# Side-chain replacements in a minibinder against the JetD C-terminal domain

A phenylalanine in a loop, just past the end of a short β-strand, was the landmark of the binding site on the Wadjet protein JetD C-terminal domain-containing protein from Clostridium perfringens. The strand offered backbone hydrogen bonds, and the helix before it presented several aromatic side chains. The binder was a 93-residue minibinder.

Target sequence: MYLGDIDYEGIVIYESFYKYFSNKYNVKPFVNGYIKMIDKVEVLDFELPLTKDGQNRNIQDIFFANFNLAYKSRIHNILEDNLYIPQEILNIKDL

Starting binder: DNLPELIVVPVGTLDERLARAILRSAIREAREEGVTPLAKIPVEVKYIRRLARVVEEVLRDEGLNVSVSVDPKGEEYTVNAGGWMFIIMKHPN

Predicted complex (target, then binder):
């Protein structure tokens, strides 16, 4: 399990909350935290781990709508390559 | 856009050091923007109390007066500080 990993399971959970609360609230994820994670991947040339087995992969465009085209494409490519961005990328030496 | 904003931060396994760092960053950013967040933080039941304590401690360290309330079933912690509200609750999946 993870804290703030960018993987299918985290996105599915967010989108489930969005669907439940979107009629009462303007629902958003913590976009700036995710942007910092994505930027760190490129800066550190970090080798991304394989997506864990058994994750629910039923994601929609709800999470991705919060990102511009460049970040959206980078996340999408990582997930389609069966990779994910682990939370510890933020917790390493240069946080 | 007439609806109030809700930030959703799903948490899987609790890493307290990382959670403190992320939360401090989010709080400082919100202060710079002049906003008071409403956040729901879904987490596994076994971590609810510990994460609520982390949230309380970080908010207090940032100089805020903090109050914590718990629902009668112990399944939802509300942490209030200076107009900010963080709701730590059980994970749906």
């Amino acid at each position: 399990m993870y804290l703030g990993d960018i993987d299918y399971e985290g996105i599915v959970i967010y989108e489930s909350f969005y669907k439940y609360f979107s009629n009462k609230y303007n629902v958003k994820p913590f976009v700036n935290g995710y942007i910092k994670m994505i930027d760190k991947v490129e800066v550190l040339d970090f080798e991304l781990p394989l997506t864990k087995d058994g994750q629910n992969r039923n994601i929609q465009d709800i999470f991705f709508a919060n990102f511009n085209l460049a970040y959206k494409s980078r996340i999408h490519n990582i997930l389609e390559d069966n990779l994910y961005i682990p939370q510890e990328i933020l917790n390493i030496k240069d946080l | 856009d007439n609806l109030p904003e809700l930030i959703v931060v799903p948490v899987g396994t609790l890493d307290e050091r990382l959670a403190r760092a992320i939360l401090r960053s989010a709080i400082r950013e919100a202060r710079e923007e002049g906003v008071t967040p409403l956040a729901k933080i879904p987490v596994e039941v076994k971590y609810i109390r510990r994460l609520a304590r982390v949230v309380e401690e970080v908010l207090r360290d940032e100089g805020l007066n903090v109050s914590v309330s718990v629902d009668p079933k112990g399944e939802e912690y509300t942490v209030n500080a200076g107009g900010w509200m963080f709701i730590i609750m059980k994970h749906p999946n």

In the starting design, binder Pro4, Leu6 and Val8 paired through their backbones with target Asn26 and Lys28, and binder Glu5 formed a salt bridge with that lysine. The landmark residue, target Phe30, met binder Ile7, Ile22 and Ala26, while target Phe17 met binder Val8, Pro42, Met89 and Pro92.

All binding outcomes came from scoring the interfaces of predicted structures, and nothing was measured. A script made each variant from the current lead, the best design up to that point.

(1) The first variant combined D1S, L18T and K40V, and predicted affinity rose over the starting design. In the binder's first helix, Leu18 had rested against target Leu90 and Asn91, whereas Thr18 hydrogen-bonded to Asn91. In its second strand, Val40 kept the lysine's contact with target Phe21 and added Phe17, and nearby binder Pro42 gained target Ile13. The N-terminal residue only grazed target Asn26, before and after. Both the new hydrogen bond and a nonpolar side chain beside two aromatic rings could have helped, but neither was tested alone. This variant became the current lead.

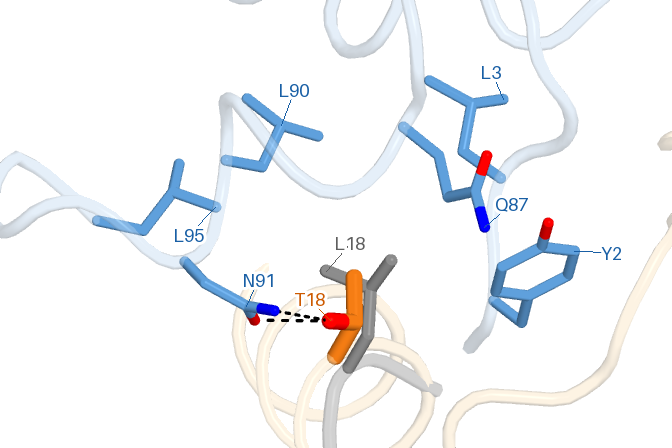
L18T is shown with the old side chain in gray, the new one in orange and target residues, including Gln87, Leu90 and Asn91, in blue. These views use one predicted model apiece and draw its polar contacts as dashes; the text counts only contacts that most of the models share.

(2) Together, L3R, L6P and R20W were predicted to weaken binding greatly. The variant could not be placed on the target with confidence. In the current lead, binder Leu3 lay against target Lys24 and Tyr25, and binder Arg20 had no stable contact. Binder Leu6 touched target Phe21, Tyr25 and Val27 and made backbone hydrogen bonds with Asn26 and Lys28. Proline has no amide hydrogen to donate, so disrupted strand pairing was a plausible cause, although the other replacements may have contributed.

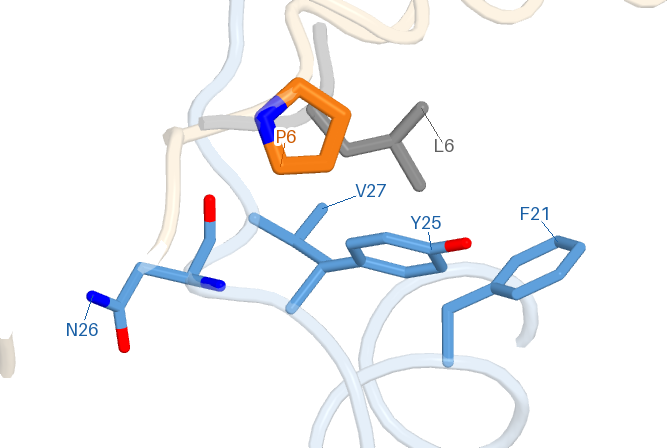
L6P is shown beside target Phe21, Tyr25, Asn26 and Val27.

(3) R17M left predicted affinity about the same and was not kept. Neither arginine nor methionine at this position in the binder's first helix made a lasting contact with the target, which may be why removing the charge mattered little. Binder Ile22 lost its contact with target Phe30 at no evident cost.

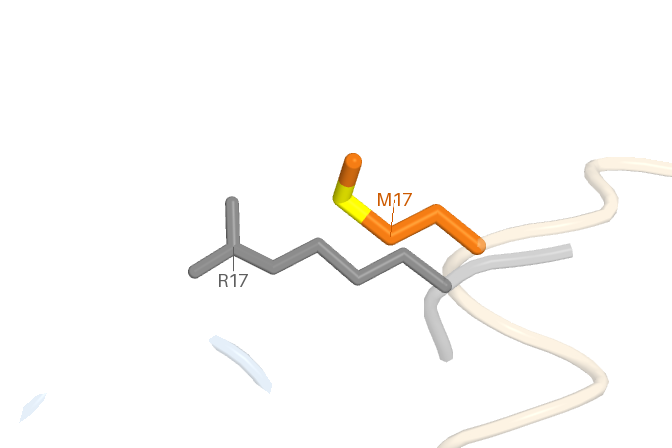
R17M is shown with no target residue near enough to be drawn.

(4) The H91R variant was level with the current lead by the score. In the binder's C-terminal loop, His91 had leaned on target Ile13, and Arg91 preserved that contact while adding a salt bridge to target Glu9. Surface salt bridges often recover little more than the cost of desolvating and ordering their side chains, which could explain the lack of benefit. Histidine was retained.

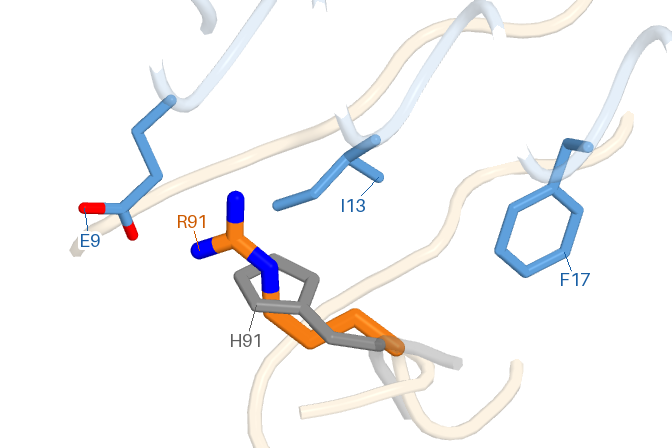
H91R is shown near target Glu9, Ile13 and Phe17.

(5) Predicted affinity fell sharply with L23R. Leu23, in the binder's first helix, had made no stable target contact, yet the variant yielded no reliable binding pose. Interface contacts therefore did not explain the result. One possibility was that the leucine belonged to the binder's own core, where a long, charged side chain would fit poorly.

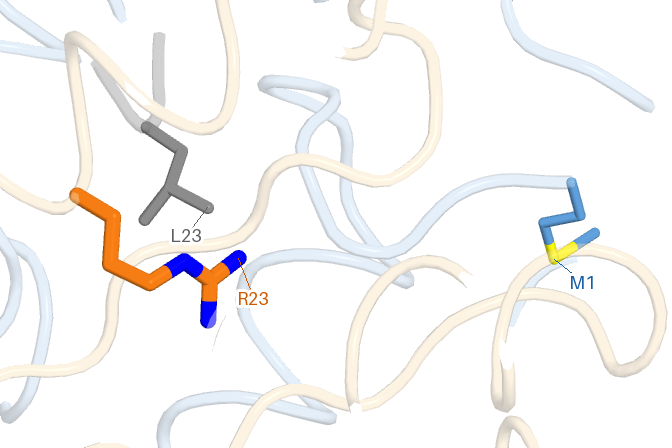
L23R is shown with target Met1.

(6) A26D produced no appreciable change in predicted affinity and was set aside. Asp26, in the binder's first helix, sat against target Phe30 as the alanine had. Binder Leu6 and Ile22 lost target Val27 and Phe30, respectively, and binder Glu29 lost its hydrogen bond to target Asn32. Binder Glu44 also came close to the like-charged target Glu9. These shifts looked unfavorable, so the contacts did not explain why the replacement was tolerated.

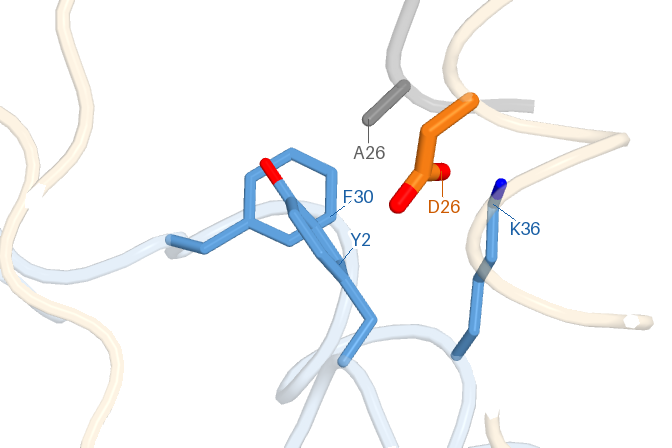
A26D is shown among target Tyr2, Phe30 and Lys36.

(7) The variant carrying S1V, A19L and I41Q was far inferior by the score. Its position on the target was too uncertain to assign contacts. In the current lead, binder Ser1 had only brushed target Asn26, and neither Ala19 in the binder's first helix nor Ile41 in its second strand had engaged the target consistently. Extra bulk at position 19 or a polar amide at position 41 might have disturbed the binder's fold, but the effects could not be separated.

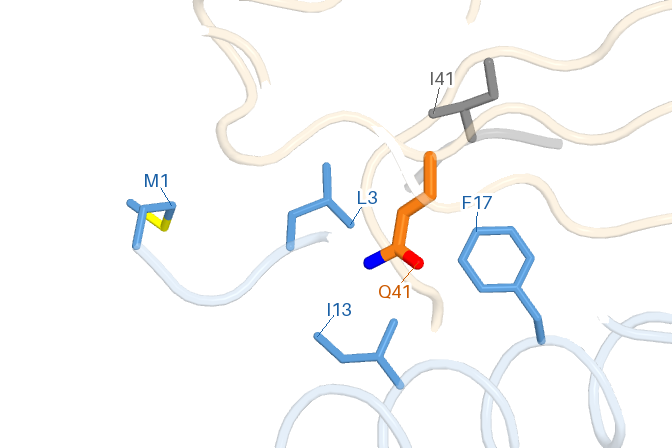
I41Q is shown near target Met1, Leu3, Ile13 and Phe17.

(8) With V9G, predicted affinity decreased steeply. Val9, in the binder's first strand, had made only glancing contact with target Phe30, and no dependable complex emerged for the glycine variant. Because β-branched valine favors strand geometry and glycine is very flexible, the replacement probably destabilized the strand that paired with the target.

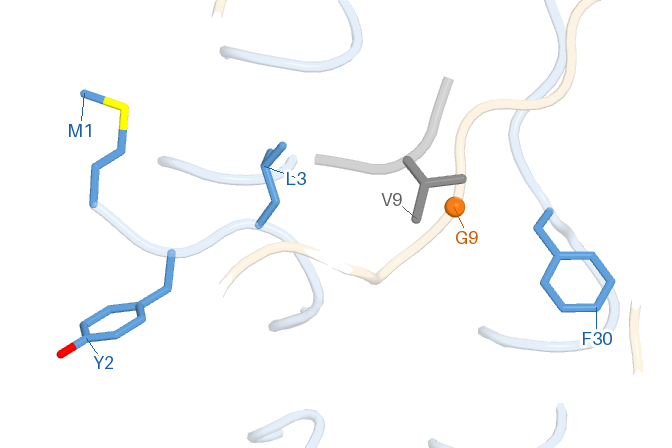
V9G is shown with target Met1, Tyr2, Leu3 and Phe30.

(9) Combining L3M, L6K and I7P caused a large fall in predicted affinity. No trustworthy pose was obtained. All three original binder residues had been at the interface: Leu3 on target Lys24 and Tyr25, Leu6 on target Phe21, Tyr25 and Val27, and Ile7 on target Phe30. Lysine would bring a charge to a largely nonpolar patch, and proline would be expected to distort the pairing strand. Either could have been responsible, and an effect of the methionine was not excluded.

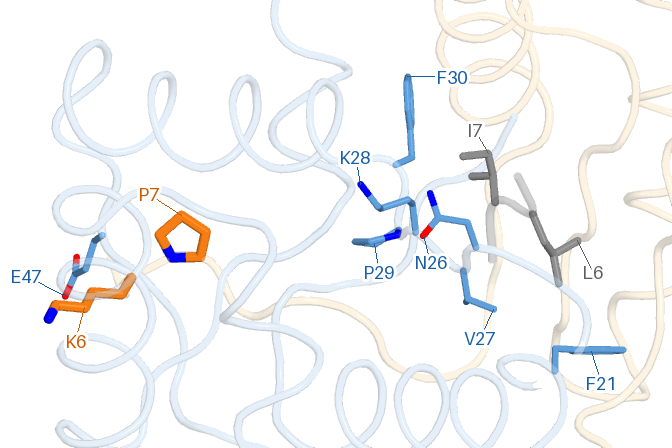
L6K and I7P are shown with the variant laid onto the earlier design's pose, near target Phe21 and Asn26 through Phe30.

(10) V11T was predicted to weaken binding substantially. At the end of the binder's first strand, Val11 had lightly touched target Tyr2 and Gly4, whereas Thr11 settled against target Met1 and Tyr2. This fuller contact did not explain the loss. Threonine has nearly the shape of valine with a hydroxyl in place of one methyl group, so partial burial of a polar group was one possible cost.

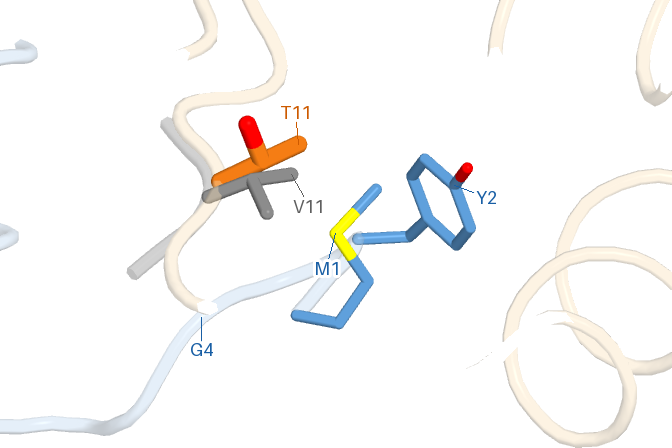
V11T is shown beside target Met1, Tyr2 and Gly4.

(11) Predicted affinity increased with V8M. In the binder's first strand, Met8 kept the valine's contacts with target Tyr14 and Phe17 and its backbone hydrogen bond with Lys28. It gave up target Val27 but added a backbone hydrogen bond with Phe30. Binder Leu6 exchanged target Val27 for Phe17, and binder Pro10 left target Ile13 and Tyr14 for Tyr34 and a backbone hydrogen bond to Gln87. The longer, flexible side chain may have maintained the aromatic contacts while letting the strand pair further along the target. This variant became the current lead.

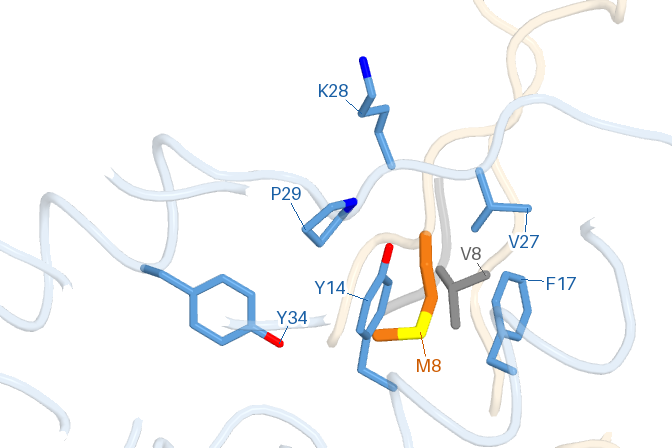
V8M is shown among target residues including Tyr14, Phe17, Val27 and Lys28.

(12) The L3K variant was superior by the score. Like the leucine before it, Lys3 in the binder's N-terminal loop lay along target Lys24 and Tyr25, and it also hydrogen-bonded to the backbone of target Ser22. Lysine plausibly suited this helix end because its methylene groups preserved the packing while its amine could reach a free carbonyl. Elsewhere, binder Val9 and Glu29 gained target Phe30 as binder Ile22 lost it, binder Pro10 moved from target Tyr34 to target Leu3, and binder Thr18 lost target Gln87. L3K was carried forward in the current lead.

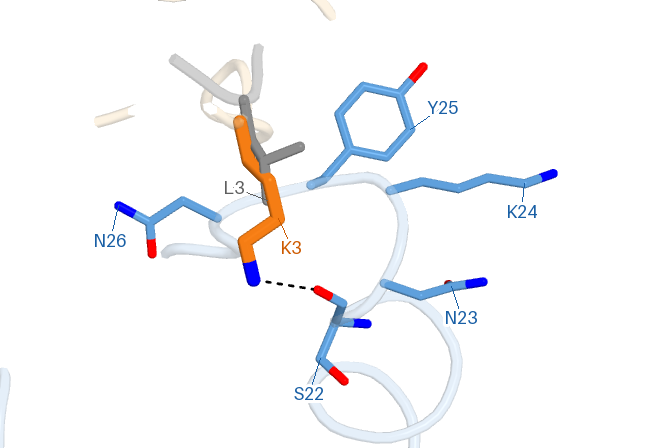
L3K is shown alongside target Ser22 through Asn26.

(13) When I7Y, S25G and E29N were introduced together, predicted affinity fell steeply. All three binder positions had been in contact with target Phe30. Binder Tyr7 still reached that ring and added target Lys28, but in the binder's first helix Gly25 made no stable contact, and Asn29 merely grazed Phe30 and lost target Asn32. The backbone bond from binder Met8 to Phe30 also disappeared, as did contacts with target Met1 and Leu3, despite gains around target Tyr25 to Val27. A looser enclosure of Phe30 was a likely explanation, though no single replacement could be blamed.

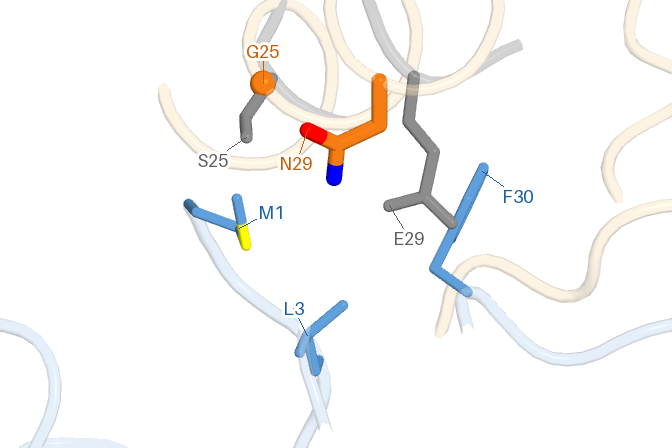
E29N and S25G are shown with the old binder laid onto the new pose, near target Met1, Leu3 and Phe30.

(14) E76R decreased predicted affinity. This binder loop position had no persistent target contact with either side chain, so the charge reversal had no direct explanation at the interface. Binder Pro10 and Ile41 lost target Leu3, and binder Val43 lost target Met1, while new contacts formed with target Asn26, Tyr34 and Leu90. An indirect loosening around the target's N-terminus was possible.

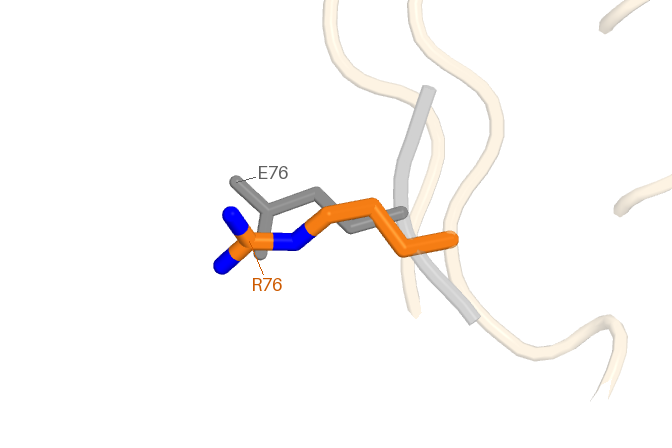
E76R is shown with no target residue within drawing distance.

(15) P37L was predicted neither to strengthen nor to weaken binding appreciably. Leu37, in a binder loop, rested on target Tyr25 just as the proline had, and no other contact changed. Either nonpolar side chain appeared adequate against this ring, and the current lead kept its proline.

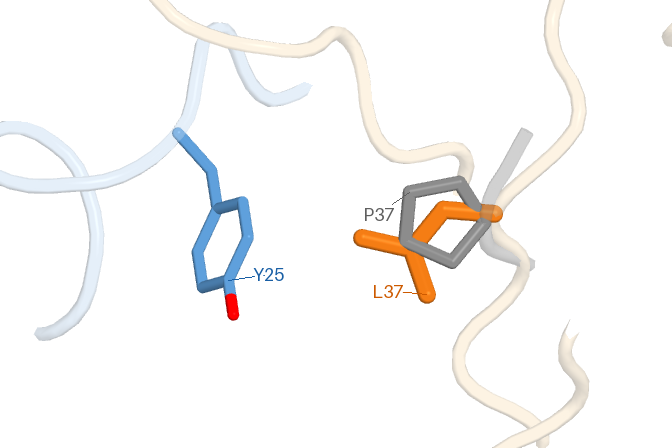
P37L is shown next to target Tyr25.

(16) A large decrease in predicted affinity followed I7N. Binder Ile7 had packed against target Phe30, whereas Asn7 only skimmed target Lys28, Pro29 and Phe30. Binder Val43 also lost target Met1, and binder Ile22 gained target Leu90. Asparagine offers little nonpolar surface to an aromatic ring and forms strands less readily than isoleucine. This single replacement suggested that position 7 mattered in its own right, consistent with the variants that had included proline or tyrosine there.

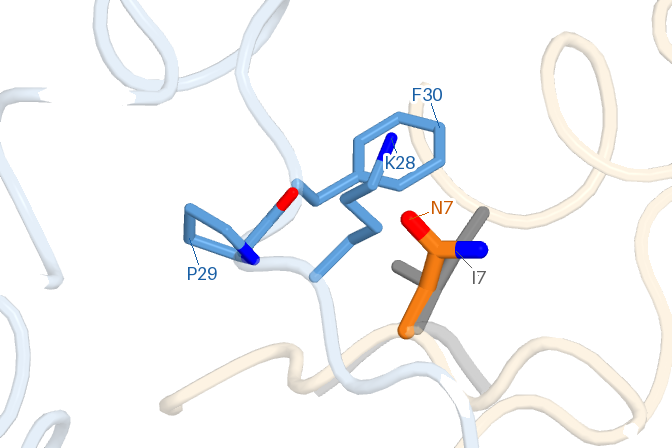
I7N is shown beside target Lys28, Pro29 and Phe30.

(17) The combination of P10V, E29Y and V43L was markedly inferior by the score. In the binder's first strand, Val10 kept target Leu3 but lacked the proline's contact with Gly4 and its backbone hydrogen bond to Gln87. Binder Tyr29 touched target Phe30 and Asn32, as the glutamate had. Binder loop position 43 switched from target Met1 to Leu3, which binder Ile41 no longer reached. The losses clustered around the target's N-terminus, suggesting a poorer fit there without isolating its cause.

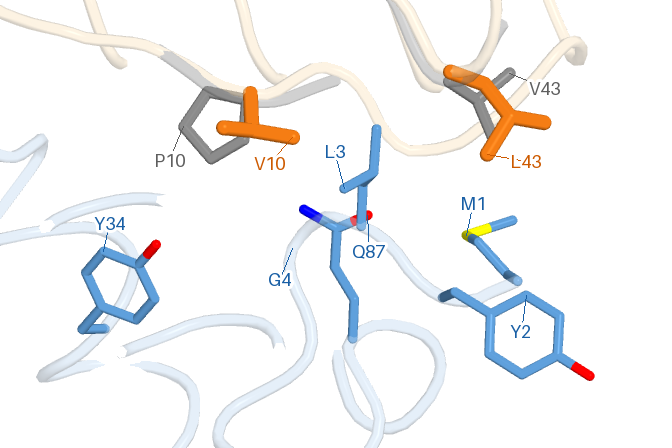
P10V and V43L are shown with target Met1 through Gly4, Tyr34 and Gln87.

(18) P10V alone was also predicted to weaken binding greatly. This time binder Val10 retained the proline's contacts with target Leu3 and Gly4 and the bond to Gln87, so local contacts did not account for the result. Farther away, binder His91 and Asn93 lost target Ser16, and binder Lys3 gained a backbone hydrogen bond to target Asn26. The proline ring may have held the strand in a shape that positioned the rest of the binder. P10V could thus have been enough to explain the preceding variant's decline.

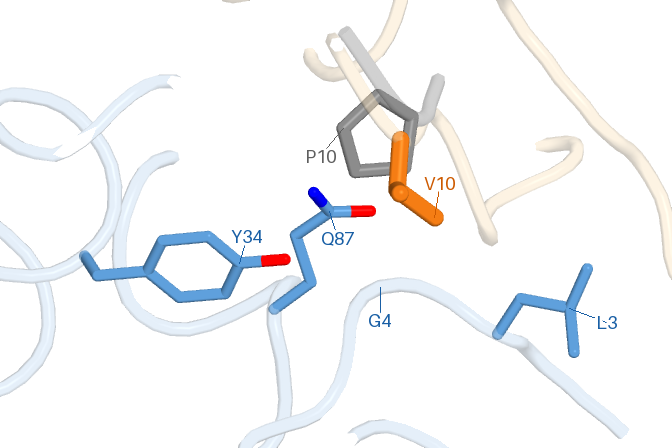
P10V is shown near target Leu3, Gly4, Tyr34 and Gln87.

The best design overall was variant 12, which carried D1S, L3K, V8M, L18T and K40V. It was far superior to the starting design by the score, and its interface was predicted with confidence.

Final binder: SNKPELIMVPVGTLDERTARAILRSAIREAREEGVTPLAVIPVEVKYIRRLARVVEEVLRDEGLNVSVSVDPKGEEYTVNAGGWMFIIMKHPN

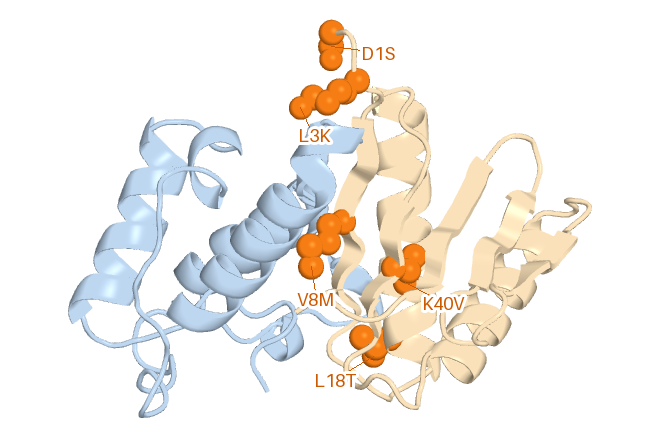
The whole final complex is shown with the target in pale blue, the binder in pale orange and the side chains that differ from the start as orange spheres.

Against this target, the predictions favored a binder strand whose backbone paired with target Asn26, Lys28 and Phe30 and whose side chains were mostly nonpolar. Binder Leu6 and a flexible Met8 covered the aromatic patch of target Tyr14, Phe17 and Tyr25. Branched aliphatic residues at binder positions 7 and 9 met target Phe30, joined by Ser25, Ala26 and Glu29 from the binder's helix. Proline was preferred to valine at binder position 10, valine to threonine at 11, and lysine to leucine at 3, where it could both pack and hydrogen-bond. The binder's C-terminal residues covered the target helix from Ile13 to Phe21, while its Ser1, Thr18 and Val40 were supported only as a group.

The predictions disfavored small polar residues or glycine in place of the branched side chains at binder positions 7, 9 and 11, and arginine at 23 or 76, even away from the interface. Variants with proline at binder position 6 or 7, or with trimmed side chains at 25 and 29, also fared poorly, although these replacements appeared only in combinations. Binder positions 17, 26, 37 and 91 tolerated the replacements tried, and an added salt bridge to target Glu9 brought no predicted gain.